Biochemist: What are we starting from?

Structural biologist: The target is a death-on-curing family toxin from a type II toxin-antitoxin system in Bacillaceae.

Target sequence: MKFEYLTYEDIIDIHDLALERYGGLQGHDKGCIEAKVAMPQEGFGDFEYYPRLFQKAAVYMYFITINHCFKDGNKRSGYLAASTFLNLNGYRIIVGNEELFNKCIEIADKKSRPILEDVEMWLEKYSEIYDYENDLDV

The binder is a nanobody: QVQLQESGGGLVQPGGSLRLSCIASGRTRLIRGIGWFRQVPGKERTFVSGILWKDDTTYYVNSVKGRFTISRDRAKNTVYLQMNSLKPEDTAVYYCAALLIVLYHEYWGQGTQVTVSS

Folding the sequences together gives this model.
Amino acid sequence: MKFEYLTYEDIIDIHDLALERYGGLQGHDKGCIEAKVAMPQEGFGDFEYYPRLFQKAAVYMYFITINHCFKDGNKRSGYLAASTFLNLNGYRIIVGNEELFNKCIEIADKKSRPILEDVEMWLEKYSEIYDYENDLDV
Amino acid sequence: QVQLQESGGGLVQPGGSLRLSCIASGRTRLIRGIGWFRQVPGKERTFVSGILWKDDTTYYVNSVKGRFTISRDRAKNTVYLQMNSLKPEDTAVYYCAALLIVLYHEYWGQGTQVTVSS
């Protein structure tokens, strides 16, 4: 399967917009972000560790949220990266940004942290095929 | 992050033509689409035409369909609105706007005046 992935520059742009909207301090570890960019495509030979679309979206959301590559805005960047990746691949998330943020709060809490498969299932449940006509209605 | 610069407005007689340009600069990879809107003093801005960034699918409000054509030069990151068979009702300030994938964030140009008058 051939998917469109986020670049390092995409993740940085997403984070910049998150800070513009919600506030917070700039700063990140470049190598940490580069590792997150690579993670959804990791594997051995032709074998992918994360072969499914919603599994890859969950990888972005989960690991950007918990690995603290940014000084601020890790939770926001996590769900926005997942949402953007799904949009690039023909899906959109149908719950709002605050519900997504609350899911990232759950992911960040070691006591209640879901497993990656739970996040994948949650994203798939609350996503639909992207309808461009609705985005042009102001 | 995205800057839009319109040009091409002016004064024209009914039945005439104008071509508006909207140059997009900055971080344009995550643009979902670019649209033209118009505003008459004392009224809200209204949609005129739009083009999706991914596949160049185009949309038009009914009152301009067949008269206006939106197009794009990918090398120049420029969107054009060719306006033919202009009517006095088309008189407005025309704005281009970019809608981003992320947060449905919007960037707007400064506007360009189009006046259609006898």

Numbering is sequential along each chain, not by an antibody scheme. All structures and binding effects here come from computation rather than measurement.

Biochemist: How does the starting design sit?

Structural biologist: In CDR1, R27 forms salt bridges with target D13 and D16, and R29 with target E4 and D10. CDR3 lays hydrophobic side chains against the target's helices, around L17, L80 and T84. The target's C-terminal loop, from Y130 to V138, meets binder R32, L52, Y59 and F37.

Biochemist: What does the first trial, L30->K in CDR1, do?

Structural biologist: Predicted affinity decreases. The leucine only grazes target D10, D13, I14 and T84. The lysine variant cannot be placed reliably, so its contacts are unknown, and any cost of bringing charge near I14 is conjecture. The starting sequence remains the working design.

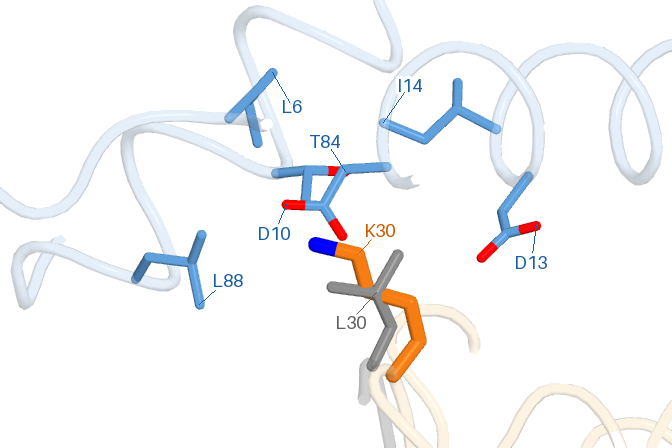
L30->K, laid onto the earlier design's pose, with the old side chain gray, the new one orange and target residues, including D10, I14 and T84, blue. Here and below, any dashes link polar atoms that lie close in one sampled model; the discussion ignores those that don't recur across predictions.

Biochemist: What about L52->G in CDR2?

Structural biologist: The predicted effect is strongly positive. The leucine rests against target Y132 and L136, whereas glycine hardly reaches the loop. Binder K54, however, gains a salt bridge to target D131 and contact with Y132. Removing the side chain may let the target's loop settle against CDR2. G52 enters the working design.

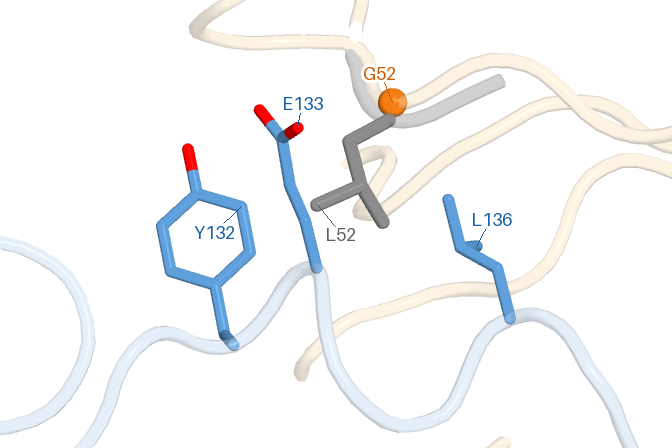
L52->G with target Y132, E133 and L136.

Biochemist: And G52->N at the same position?

Structural biologist: It is predicted to be highly deleterious. Asparagine only brushes target Y132 and L136, while binder K54 loses its salt bridge to D131 and its backbone hydrogen bond to E133. Even a modest side chain seems to get in the way, so glycine stays.

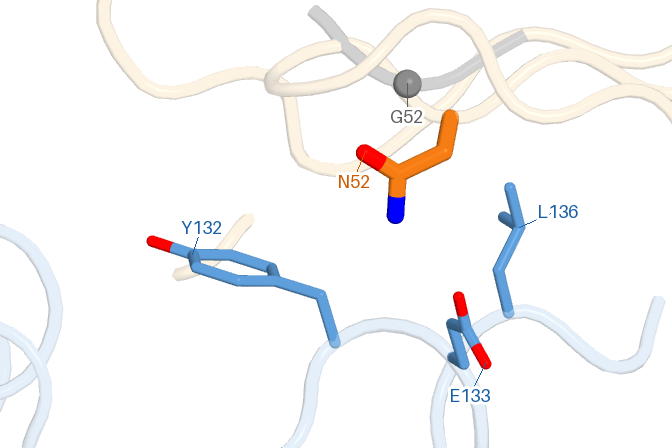
G52->N with target Y132, E133 and L136.

Biochemist: How does L103->W in CDR3 fare?

Structural biologist: Predicted affinity falls. Leucine lies against target L17, R21 and L80, with a backbone hydrogen bond to R21. Tryptophan keeps only L80 of these, reaching instead toward target S83, G96, N97 and L100. The ring is probably too bulky for the leucine's place, and it is not kept.

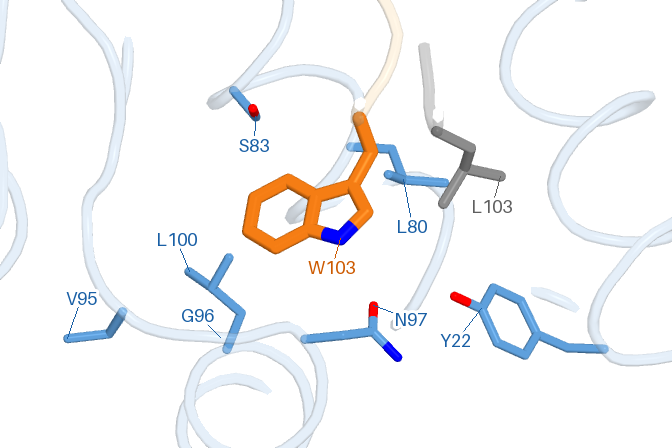
L103->W with target L80, S83, G96, N97 and L100.

Biochemist: What happens with D55->T in CDR2?

Structural biologist: This mutation is predicted to be beneficial. The aspartate puts negative charge near target D131 and E133. Threonine preserves the backbone hydrogen bond to E133 and adds another hydrogen bond and close contact with it; binder W53 also gains a backbone bond there. Less repulsion and more hydrogen bonding plausibly outweigh the loss of binder K54's salt bridge. T55 joins G52 in the working design.

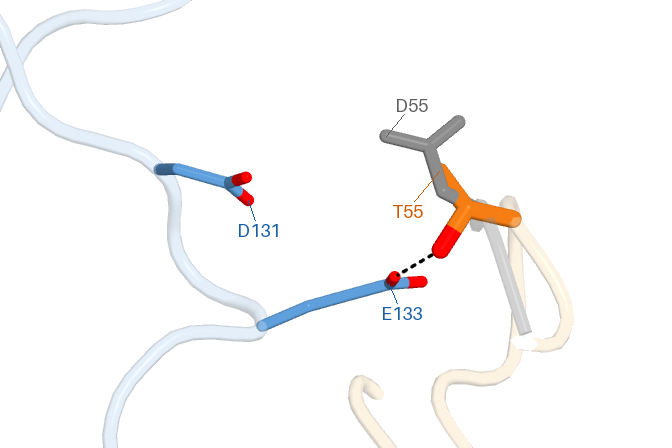
D55->T with target D131 and E133.

Biochemist: And I51->V, also in CDR2?

Structural biologist: The prediction is essentially neutral. Both side chains make only glancing contact with target L136, so one methyl group probably matters little. The working design keeps isoleucine.

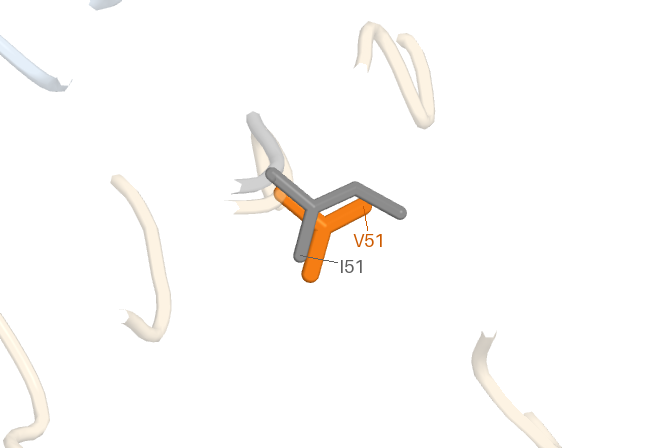
I51->V, with no target residue close enough to be drawn.

Biochemist: What does G52->M give?

Structural biologist: A large decrease in predicted affinity. Methionine presses against target E133 and L136, which glycine scarcely touches. But binder R32 loses contact with L136, and framework F47 with D137. The added bulk appears to shift the target's loop, and the mutation is dropped.

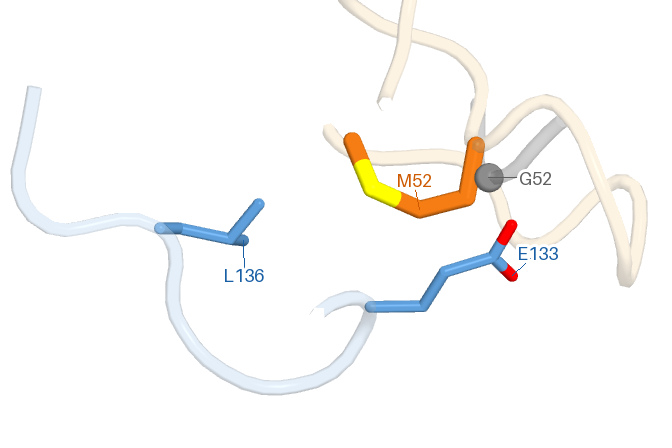
G52->M with target E133 and L136.

Biochemist: And G52->K?

Structural biologist: The predicted effect is strongly negative. Lysine contacts target E133 without forming a salt bridge, and binder R32 and F47 lose the same contacts as with methionine. Hydrophobic, polar and charged residues all trail glycine here, suggesting a need for space or backbone flexibility. G52 remains.

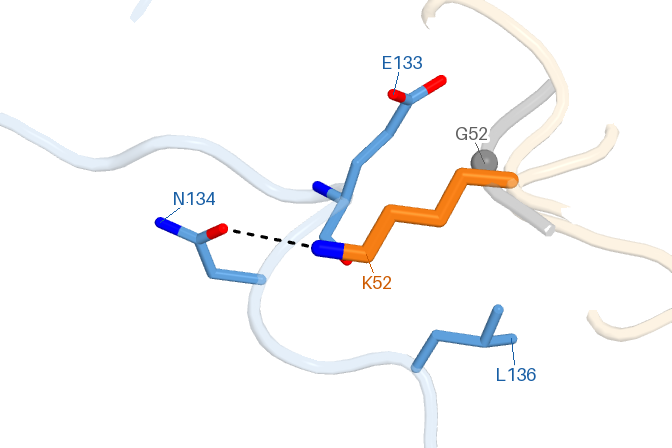
G52->K with target E133, N134 and L136.

Biochemist: What about R32->Q in CDR1?

Structural biologist: Predicted affinity decreases. Like arginine, glutamine hydrogen-bonds to the backbone of target Y132 and lies against Y132 and L136, so its own contacts don't explain the drop. Binder F47 and L99 lose contacts with the loop, and positive charge may simply suit this acidic stretch. Arginine is retained.

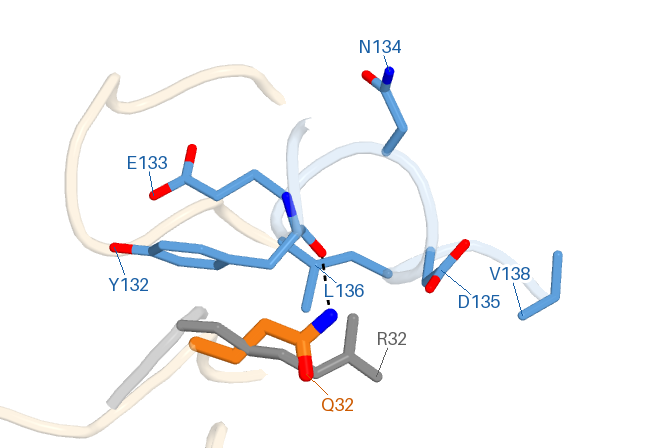
R32->Q with target Y132, D135 and L136.

Biochemist: How does L30->Q come out?

Structural biologist: It is predicted to be strongly deleterious. In the working design, leucine sits against target D10 and T84. Glutamine trades that packing for a hydrogen bond to the D10 backbone. Together with the lysine result, this suggests a preference for a nonpolar side chain, and L30 stays.

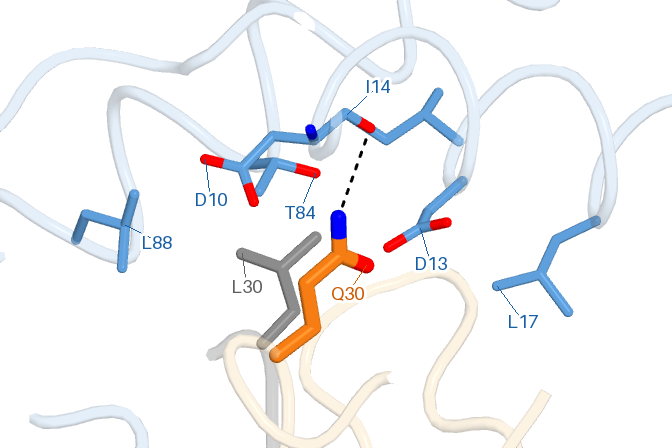
L30->Q with target D10, I14, T84 and L88.

Biochemist: And I101->Y in CDR3?

Structural biologist: The predicted effect is negative. Tyrosine keeps isoleucine's contacts with target N87 and Y132 and adds L88, but binder R32 and L99 both lose touch with target L136. A large ring between helix and loop may disturb the loop's fit. The working design is unchanged.

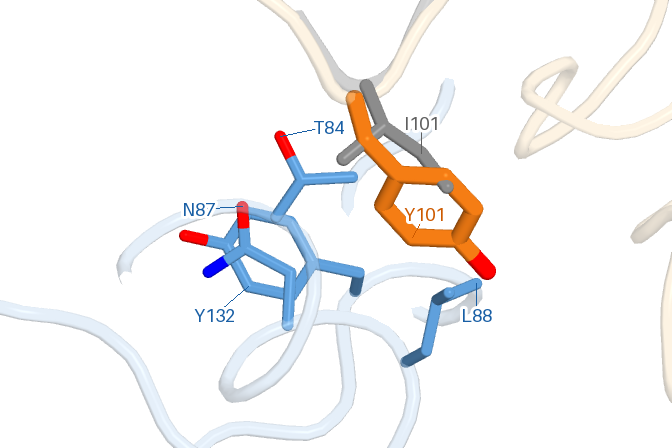
I101->Y with target N87, L88 and Y132.

Biochemist: What does R27->K do in CDR1?

Structural biologist: Predicted affinity hardly moves. Arginine touches target E9 and forms a salt bridge with D13; lysine gives up E9 but pairs with both D13 and D16. Either positive residue seems to serve on this acidic helix face, and arginine stays.

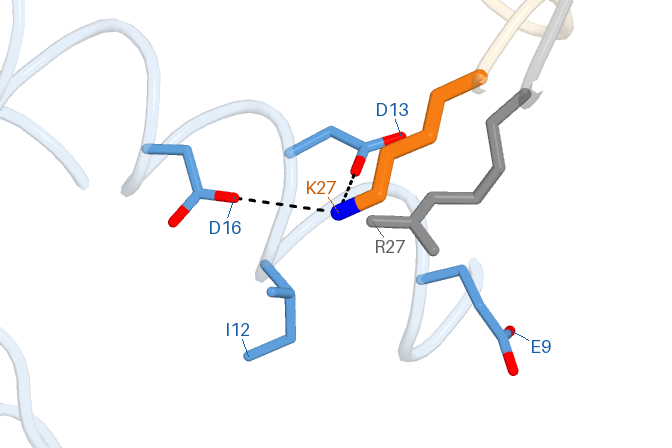
R27->K with target E9, D13 and D16.

Biochemist: And K54->R in CDR2?

Structural biologist: That is predicted to be neutral. Arginine keeps lysine's backbone hydrogen bond to target E133, adding a salt bridge to D131 and a hydrogen bond to Y132. The contacts don't explain why these bring no gain. Lysine is kept.

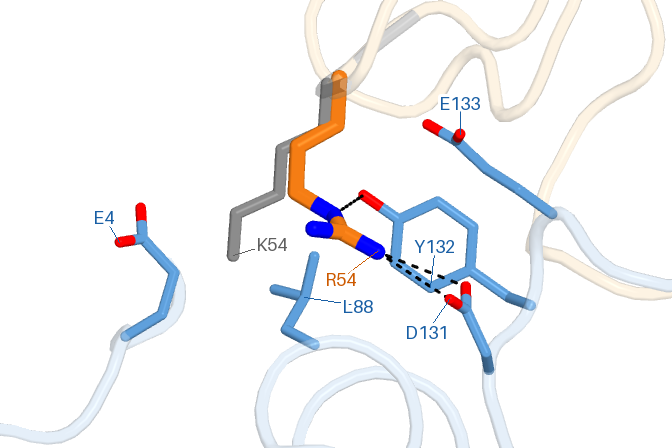
K54->R with target D131, Y132 and E133.

Biochemist: What about G33->T in CDR1?

Structural biologist: Predicted affinity drops sharply. Glycine just skims target L136, and threonine does little more, brushing E133 as well. Meanwhile binder R32 loses L136 and F47 loses D137, echoing methionine and lysine at position 52. There is probably too little room for a branched side chain, so G33 remains.

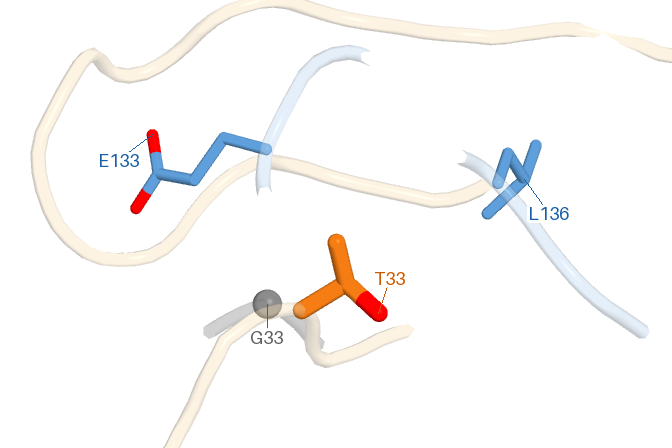
G33->T with target E133 and L136.

Biochemist: How does V102->T in CDR3 fare?

Structural biologist: Predicted affinity increases. Valine nestles against target I14 and L17. Threonine, nearly the same shape, keeps both, adds L80 and hydrogen-bonds to target T84. Binder L30 and I101 also gain contact with target L88. The hydroxyl likely pays off because it finds a partner without sacrificing packing. T102 is carried into the working design.

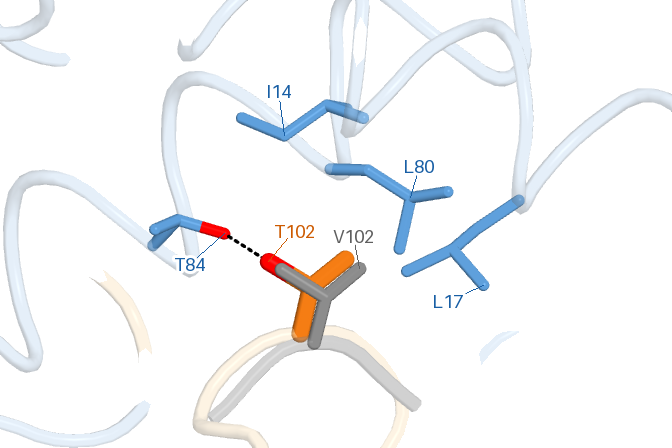
V102->T with target I14, L17, L80 and T84.

Biochemist: And K54->I?

Structural biologist: The predicted effect is negative, and large. The backbone hydrogen bond to target E133 survives, but farther away binder T102 loses target I14 and binder L103 loses L17. Since arginine is tolerated, a long, positive side chain may matter near this acidic loop, though the local contacts don't establish that. Lysine stays.

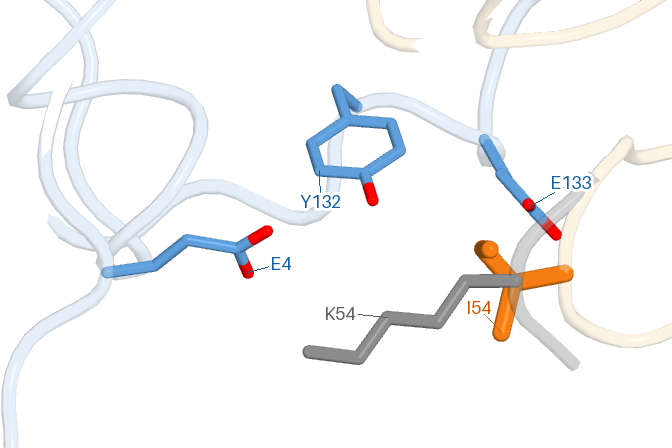
K54->I with target E4, Y132 and E133.

Biochemist: Which design is best overall?

Structural biologist: The one combining L52->G, D55->T and V102->T. Its predicted affinity is far higher than the starting design's, and its interface is modelled with confidence.

Final sequence: QVQLQESGGGLVQPGGSLRLSCIASGRTRLIRGIGWFRQVPGKERTFVSGIGWKTDTTYYVNSVKGRFTISRDRAKNTVYLQMNSLKPEDTAVYYCAALLITLYHEYWGQGTQVTVSS

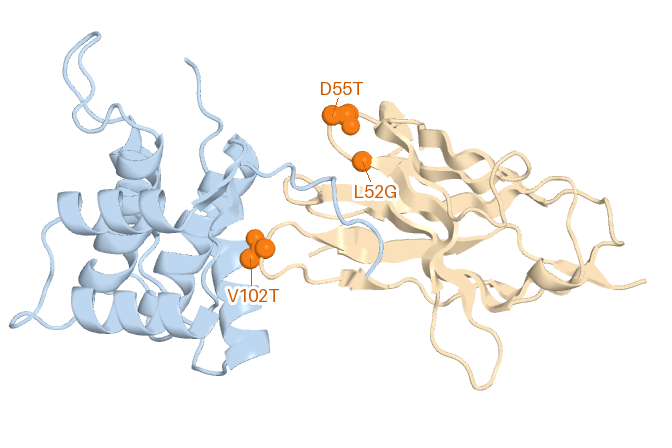
The whole final complex, with the target pale blue, the binder pale orange and side chains that differ from the start as orange spheres.

Biochemist: So what does this target want from a binder?

Structural biologist: At the acidic patch around target E4, D10 and D13, the predictions favor positive residues: arginine or lysine at binder position 27, alongside R29, which forms salt bridges but is never varied. On the helical surface of target I14, L17, L80, T84 and L88, they favor medium-sized aliphatic side chains at binder L30, I101 and L103, with T102 offering a hydroxyl to target T84.

The target's C-terminal loop appears to need room and backbone hydrogen bonds. There the predictions favor glycine at binder 33 and 52, arginine at 32, lysine or arginine at 54, and threonine at 55 beside target E133, while framework F37 and F47 meet the loop's tip. They argue against replacing either glycine, polar residues at 30, large aromatics at 101 or 103, losing the positive charge at 32 or 54, and negative charge at 55.